Client: What is the target, and where does the binder sit?

Consultant: The target is a bacterial DNA-binding transcriptional regulator of the MarR family. Its site is a mostly helical surface mixing hydrophobic and charged side chains, which a 64-residue minibinder meets mainly with its second and third helices. Every structure and binding outcome here is computed, not measured.

Client: The target sequence is MIDDFFDNCLYFTVNKLSRAITKMAEDSFKITGLSPTHAFLMMLVIDKPGIAQSELAEALHLKPSTITRFVDKLVEKGLIERKTEGKRSLNFPTENGEAILKDIKEGWKILFRSYSDILGEEEGKVLNKLINDAGNKLEK

The starting binder is SSLEEEAKPMTSSEQLTEVTRLLAQAEAMDENGEDPGDSAIKTLRAFMLMRIFMRRDFGDDDDQ

Predicted starting complex, target first:
């Protein structure tokens, strides 16, 4: 009975924390017009211009169809240009895609300050360690 | 072998890739209606790594 209660509480508290941090990140990245996920994908393409769709799928451990959907949103926003080279689909940042990097970095700064101010730096370090260790154990 | 490679200090490019991987995997899991507990853990790990990455690449605290 106590073990069942503890398991339910942990599941609830992990999900509650995830939703809160996600909301904070979404607010912080609002100036970019991108979700945190798409902002990070944009940065990855800026870091590796011309990265193939197959290379993205391999690096992110995702199905090609999933990568296509994520990249398509950035193409629709004019931030990535897709070019075909033989059998490969290559992803390049556009001029607008490169220009949005400054807003993405500002979103990061806002998120970092918000996160640290609310949780406290020392308490955040302990929490980071516990969550990371638990994640490693549970994924195995 | 890949666990040993992950134990080494990661470059900024490798950290960016890892954060992106966790966020994208979590979003894909949510789209497929997969276990929200697993998605939440990936999301939290992404933000924890994001904090470390941001401190390294944007310098120290800007409190000076």
């Amino acid at each position: 009975m106590i073990d069942d209660f503890f398991d339910n509480c942990l599941y609830f508290t992990v999900n509650k924390l995830s939703r809160a941090i996600t909301k904070m990140a979404e607010d912080s990245f609002k100036i970019t017009g991108l979700s945190p996920t798409h902002a990070f994908l944009m940065m990855l393409v800026i870091d590796k211009p011309g990265i193939a769709q197959s290379e993205l799928a391999e690096a992110l451990h995702l199905k090609p169809s999933t990568i296509t959907r994520f990249v398509d949103k950035l193409v629709e926003k004019g931030l990535i240009e897709r070019k075909t080279e033989g059998k490969r689909s290559l992803n390049f940042p556009t001029e607008n895609g490169e220009a949005i990097l400054k807003d993405i970095k500002e979103g990061w700064k806002i998120l970092f300050r918000s996160y640290s101010d609310i949780l406290g730096e020392e308490e955040g370090k302990v929490l980071n360690k516990l969550i990371n260790d638990a994640g490693n154990k549970l994924e195995k | 072998s890949s666990l040993e490679e992950e134990a080494k200090p990661m470059t900024s490019s490798e950290q960016l890739t890892e954060v992106t991987r966790l966020l994208a995997q979590a979003e894909a899991m949510d789209e497929n209606g997969e276990d929200p507990g697993d998605s939440a853990i990936k999301t939290l790990r992404a933000f924890m790594l994001m904090r470390i990455f941001m401190r390294r690449d944007f310098g120290d605290d800007d409190d000076q």

Each mutant is built on the best binder so far, the incumbent, and compared with it. In helix 2, E27 hydrogen-bonds to target T37 and rests against T37 and F70. Does E27A bind less or more avidly?

Consultant: About equally avidly, by prediction, so the incumbent stays. Alanine keeps the contact with target F70 and gives up T37, suggesting that the hydrogen bond adds little.

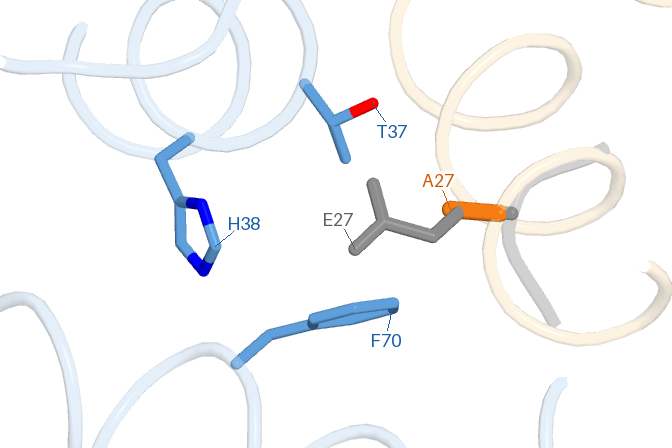
E27A, with the old side chain gray, the new one orange, and target T37, H38 and F70 blue. Each close-up shows one of several predicted models, with close polar atoms joined by dashes; only those that persist from model to model count as bonds in the text.

Client: In helix 2, R21 lies against target L60, while Q25 hydrogen-bonds to that residue's backbone and touches target L62. Does R21L/Q25T improve binding, or is it a liability?

Consultant: It's a predicted liability, and no reliable pose emerges. Threonine may be too short to reach that backbone, but either mutation could be responsible.

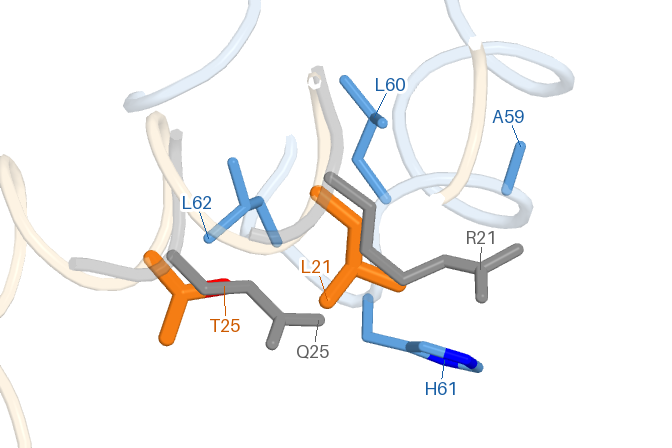
R21L/Q25T beside target A59, L60, H61 and L62.

Client: L16 in helix 2 nestles among target F40, M43, L44 and D47, while P36 in helix 3 grazes target Y11 and N15. Does L16V/P36Y weaken or strengthen the association?

Consultant: It weakens the modelled association and leaves the binder's placement uncertain. Valine may underfill the leucine's space, though its effect can't be separated from the tyrosine's.

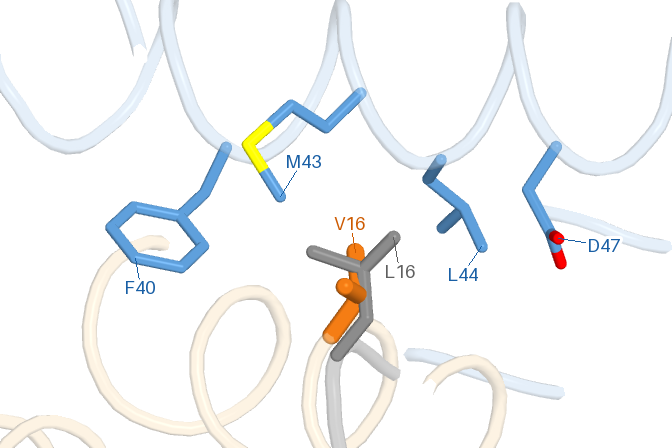
L16V among target F40, M43, L44 and D47.

Client: E31 in helix 2 forms a salt bridge with target R69, and F58 in helix 3 leans on target K105 and W108. Does E31D/F58Q bind less or more avidly?

Consultant: About equally avidly in the prediction, so neither mutation is kept. Aspartate preserves the salt bridge, and glutamine only brushes target K109. The ring at 58 seems to contribute little in this incumbent.

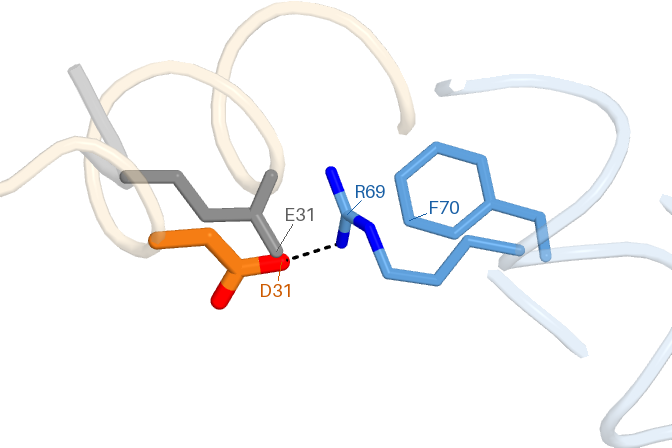
E31D near target R69 and F70.

Client: A24 in helix 2 sits against target F70. Does A24R improve binding, or is it a liability?

Consultant: It's a severe liability as computed, with no dependable pose. A long, charged side chain probably can't fit where a methyl group meets an aromatic ring.

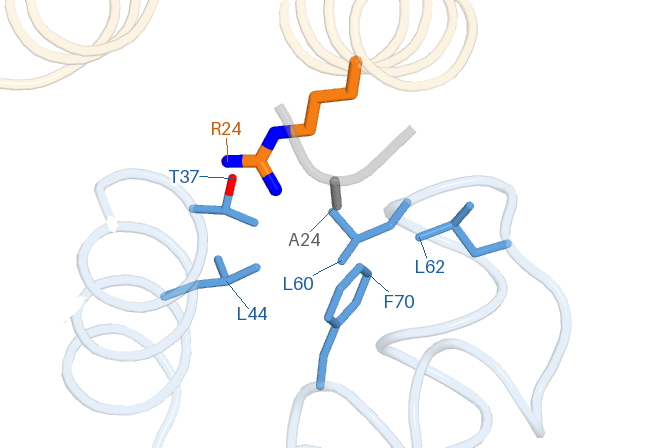
A24R laid onto the earlier design's pose, with target T37, L44, L60, L62 and F70.

Client: Does A24F, at that same contact with target F70, weaken or strengthen the association?

Consultant: It is predicted to weaken it, and the pose is again unresolved. Since a hydrophobic replacement also loses, limited room is a likely explanation.

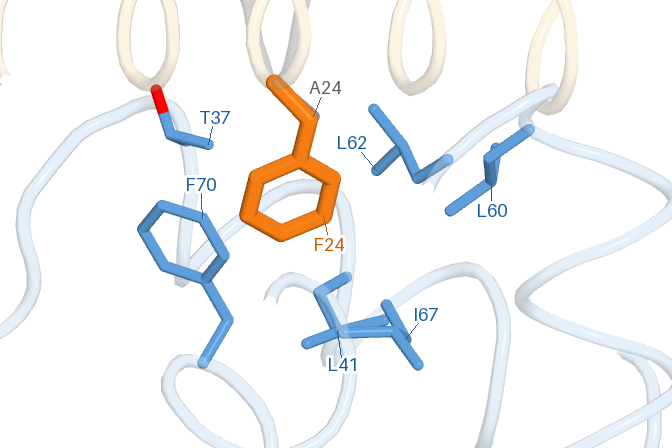
A24F with target L41, L60, L62, I67 and F70.

Client: A28 in helix 2 skims target L62, T66 and F70, and E31 pairs with target R69. Does A28S/E31D bind less or more avidly?

Consultant: About equally avidly as modelled, so the incumbent stands. Serine still skims target L62 and T66, and aspartate holds the salt bridge. Both conservative changes appear tolerated.

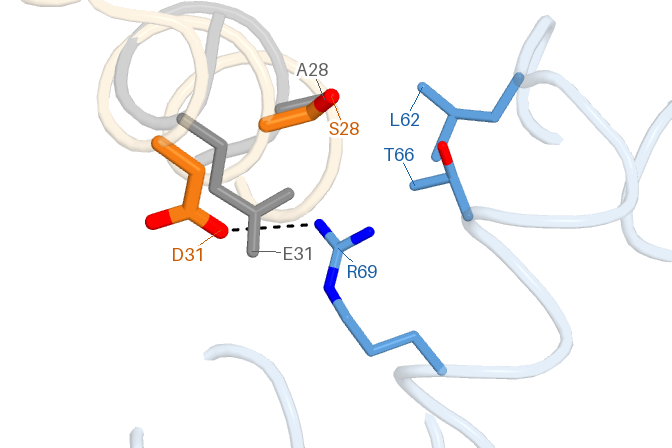
A28S/E31D beside target L62, T66 and R69.

Client: Neither T11, in a loop, nor D38, in helix 3, has a consistent target contact. Does T11S/D38E improve binding, or is it a liability?

Consultant: It improves predicted binding and becomes the incumbent. Neither new residue engages the target steadily, and binder R45 loses its hydrogen bond to target N136, so the contacts don't explain the gain. Glutamate generally suits helices better than aspartate, but neither mutation can be credited alone.

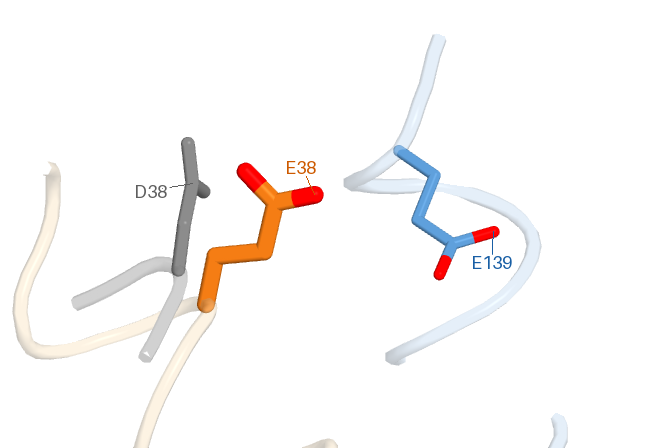
D38E with target E139.

Client: Binder R21 now rests on target L60 and H61. Does R21Q weaken or strengthen the association?

Consultant: It weakens the computed association. Yet glutamine keeps both contacts and adds a hydrogen bond to the backbone of target A59, while binder M48 gains target I131. The contacts leave this loss unexplained.

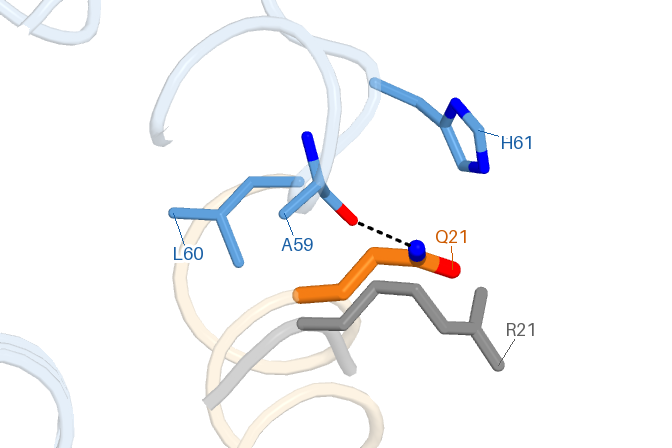
R21Q beside target A59, L60 and H61.

Client: In helix 3, D57 has no regular partner on the target, and F58 touches target K105. Does D57W/F58D bind less or more avidly?

Consultant: More avidly, by prediction, and both mutations carry forward. Tryptophan takes over the contact with target K105, while the new aspartate makes no lasting contact. A broad ring against lysine's hydrocarbon stem may help, though the pair doesn't isolate that effect.

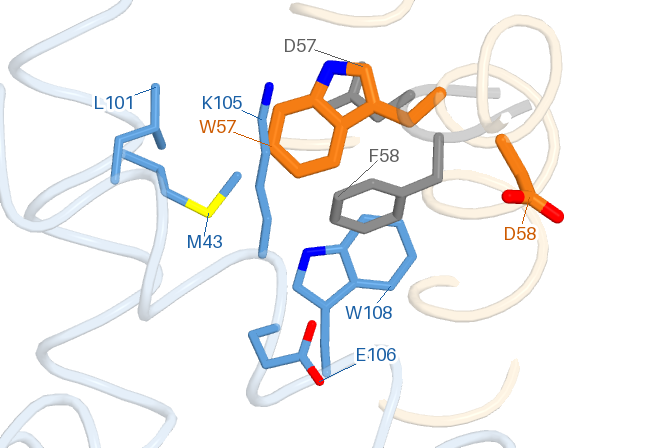
D57W/F58D with target M43, L101, K105, E106 and W108.

Client: E5 in helix 1 has no stable target contact, while binder L44 in helix 3 presses on target L17, S18 and I131. Does E5S/L44E improve binding, or is it a liability?

Consultant: It's a large predicted liability. Serine stays unengaged. Glutamate hydrogen-bonds to the backbone of target S18 and keeps I131, but loses L17. Putting a charge in this greasy patch probably costs more than the bond returns.

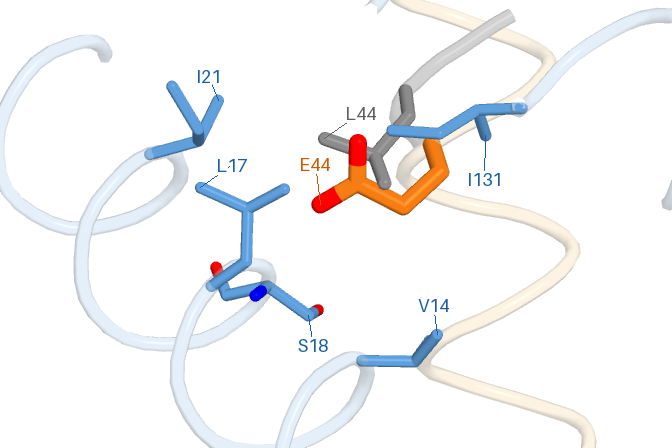
L44E among target V14, L17, S18, I21 and I131.

Client: Binder A24 still meets target F70. Does A24D weaken or strengthen the association?

Consultant: It greatly weakens the modelled association, with no trustworthy pose. All three replacements are larger than alanine, and the charged ones fare worst, which suggests a tight, nonpolar space.

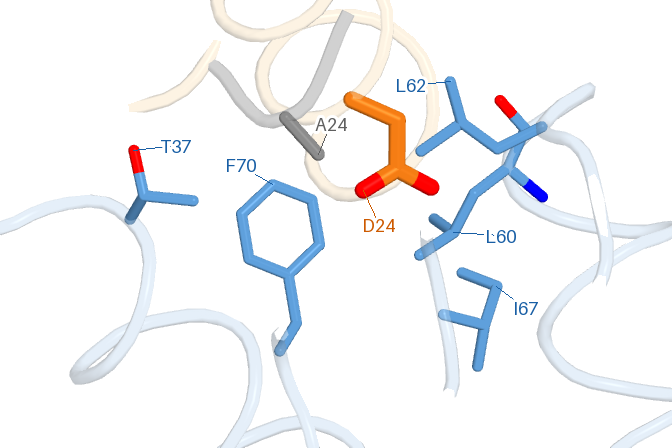
A24D laid onto the earlier design's pose, with target T37, L60, L62, I67 and F70.

Client: T20 in helix 2 hydrogen-bonds to the backbone of target F40 and fits among target F40, L41, L44 and L60. D61, in a loop, has no steady partner. Does T20Y/D61E bind less or more avidly?

Consultant: Far less avidly in the prediction, and the binder can't be placed with confidence. Tyrosine is probably too bulky for the threonine's niche, although D61E may contribute.

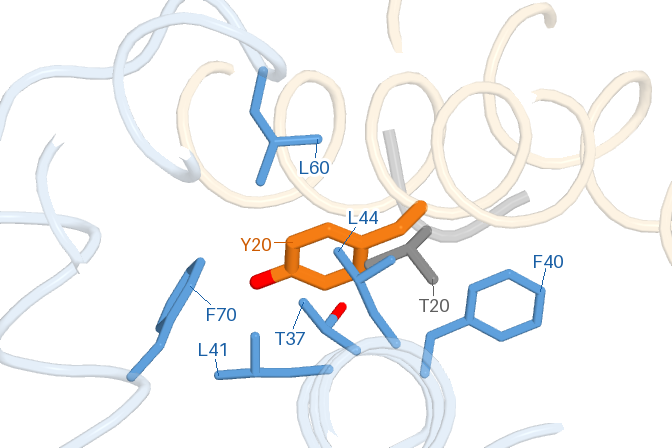
T20Y with target F40, L41, L44, L60 and F70.

Client: Binder D58 has no persistent target contact. Does D58F, which restores the original residue, improve binding, or is it a liability?

Consultant: It improves computed binding and becomes the incumbent. The ring settles against target M43, L101 and K105. Binder W57 shifts from target K105 to D47, binder M54 gains target F40, and binder L3 gains target N132. Covering that hydrophobic patch likely helps. Since F58 seemed dispensable earlier, its value may depend on having W57 beside it.

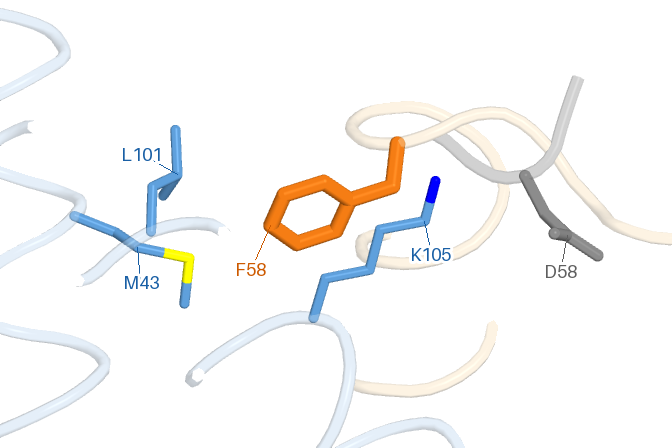
D58F, with the old binder laid onto the new pose, beside target M43, L101 and K105.

Client: Binder L16 contacts target F40, M43, L44 and D47, and D61 now forms a salt bridge with target K109. Does L16F/D61S weaken or strengthen the association?

Consultant: It is predicted to weaken it sharply. Phenylalanine keeps only target M43 and D47, and the salt bridge goes. Binder F47 gains target T22, but binder T20 loses target L44, and binder F53 loses target F40 and M43. The larger ring may be prying its neighbours off the target.

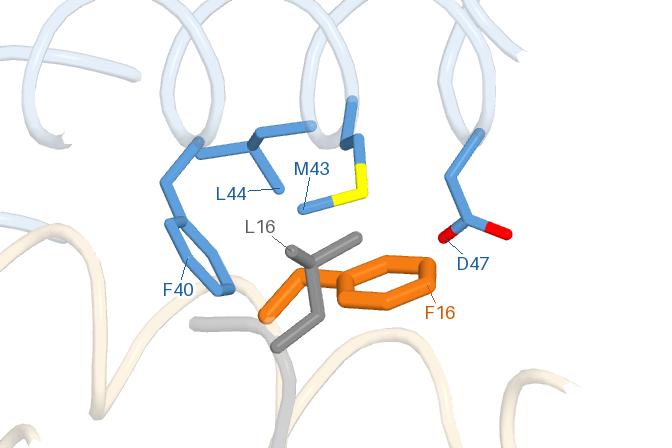
L16F among target F40, M43, L44 and D47.

Client: F47 in helix 3 lies on target I21, A25 and L111. With the same leucine replaced as before, does L16F/F47Y bind less or more avidly?

Consultant: Far less avidly as modelled. Tyrosine retains its partners and adds target T22, and binder F58 gains target W108 and K109. But F16 touches only target F40 and M43, and binder T20 and F53 suffer the same losses again. That repetition points to L16F, though it never appears alone.

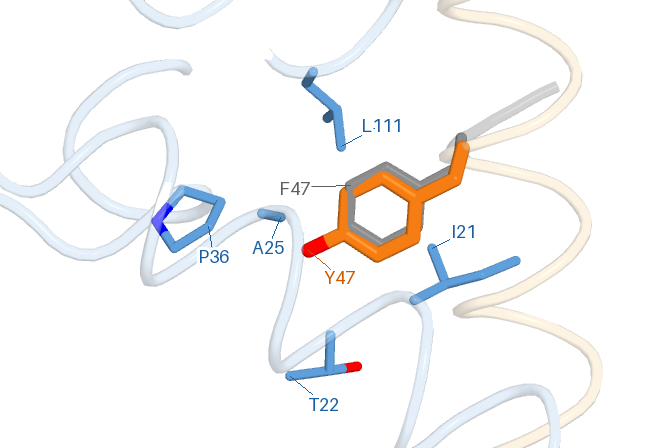
F47Y with target I21, T22, A25, P36 and L111.

Client: In helix 3, L44 touches target L17 and S18, and M54 touches target F40, M43 and W108. Does L44G/M54E improve binding, or is it a liability?

Consultant: It's a major liability, by prediction. Glycine has no steady contact, and glutamate lies against target W108 and F112. Binder F58 gains target W108, but binder L3, A40 and F47 lose target N132, N15 and L111, respectively. Lost packing, a more flexible helix and a charge among aromatic rings could all contribute.

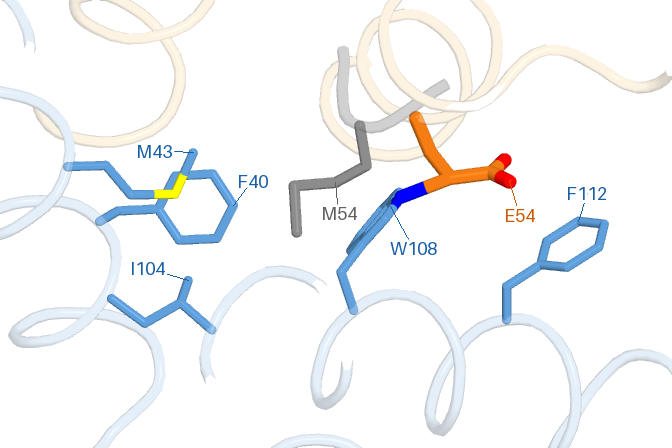
M54E among target F40, M43, I104, W108 and F112.

Client: With binder L44 on target L17 and S18, and F58 on target M43, L101 and K105, does L44A/F58M weaken or strengthen the association?

Consultant: It greatly weakens the computed association. Alanine holds no contact, and methionine meets target K105 and W108. Binder W57 moves from target D47 to M43, and binder D61 loses its salt bridge. Every mutant replacing binder L44 loses heavily, suggesting that its hydrophobic bulk matters, though each carries a second mutation.

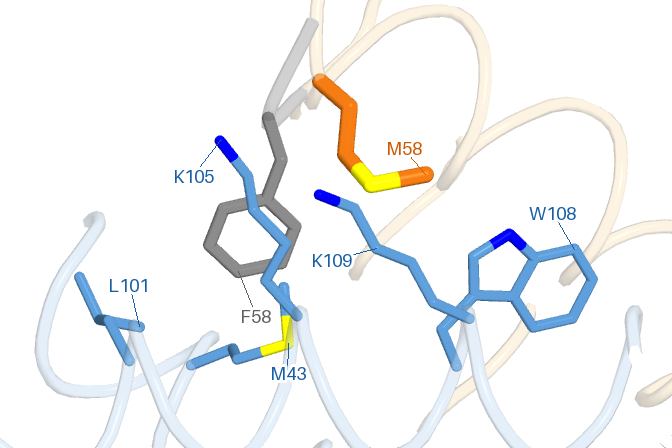
F58M beside target M43, L101, K105, W108 and K109.

Client: T17 in helix 2 lightly touches target L44, K48, A59 and L60, while T20 fills its niche and bonds to the backbone of target F40. Does T17W/T20I bind less or more avidly?

Consultant: Far less avidly in the prediction. Tryptophan spreads over target L44, K48, I51, L56, A59 and L60, but isoleucine loses the hydrogen bond and target L41. Binder S13 and L16 both lose target D47, and binder L3 loses target N132. The missing hydroxyl or the added bulk may unseat the helix, despite the tryptophan's broad contact.

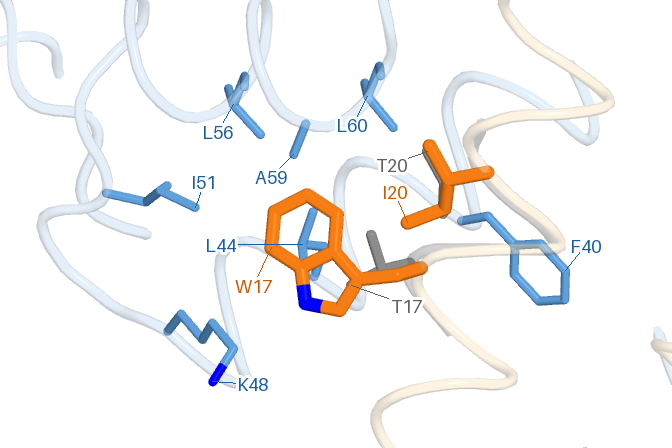
T17W/T20I with target F40, L44, K48, I51, L56, A59 and L60.

Client: Which design is best overall?

Consultant: The one carrying T11S/D38E/D57W, with F58 restored. It is predicted to bind far better than the start, and its modelled interface is confident. Its sequence is SSLEEEAKPMSSSEQLTEVTRLLAQAEAMDENGEDPGESAIKTLRAFMLMRIFMRRWFGDDDDQ

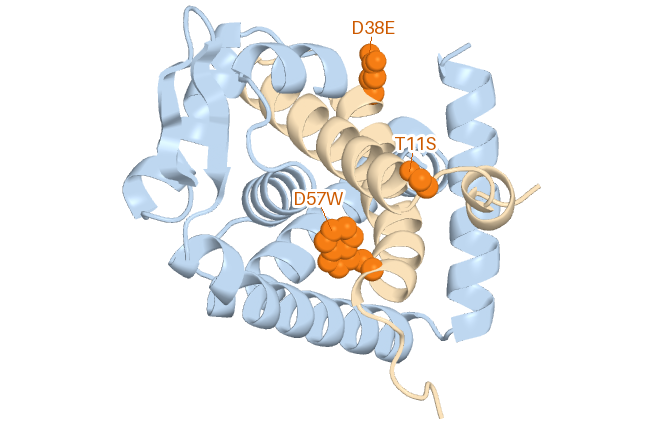
The whole final complex, with the target pale blue, the binder pale orange, and side chains that differ from the start as orange spheres.

Client: What does this target want from a binder?

Consultant: On helix 2, the predictions favor a close fit: leucine at 16 against target F40, M43 and L44, a small hydrogen-bonding threonine at 20, and alanine at 24 against target F70. They also favor keeping arginine at 21 and, less certainly, glutamine at 25, beside the target's L60 to L62 stretch. Binder positions 27, 28 and 31 tolerate the modest changes tried.

On helix 3, they favor hydrophobic side chains: leucine at 44 against target L17 and S18, probably methionine at 54 against target F40, M43 and W108, and the aromatic pair W57 and F58, reaching target D47, M43, L101 and K105. Binder S11 and E38 are favored together, for reasons the contacts don't reveal.

They argue against extra bulk at binder positions 16, 20 and 24, charge at 24 or 44, and shrinking 44. Much of that evidence comes from paired mutations, so the firmest preferences are the ones isolated singly: arginine at 21, alanine at 24, and phenylalanine at 58 alongside W57.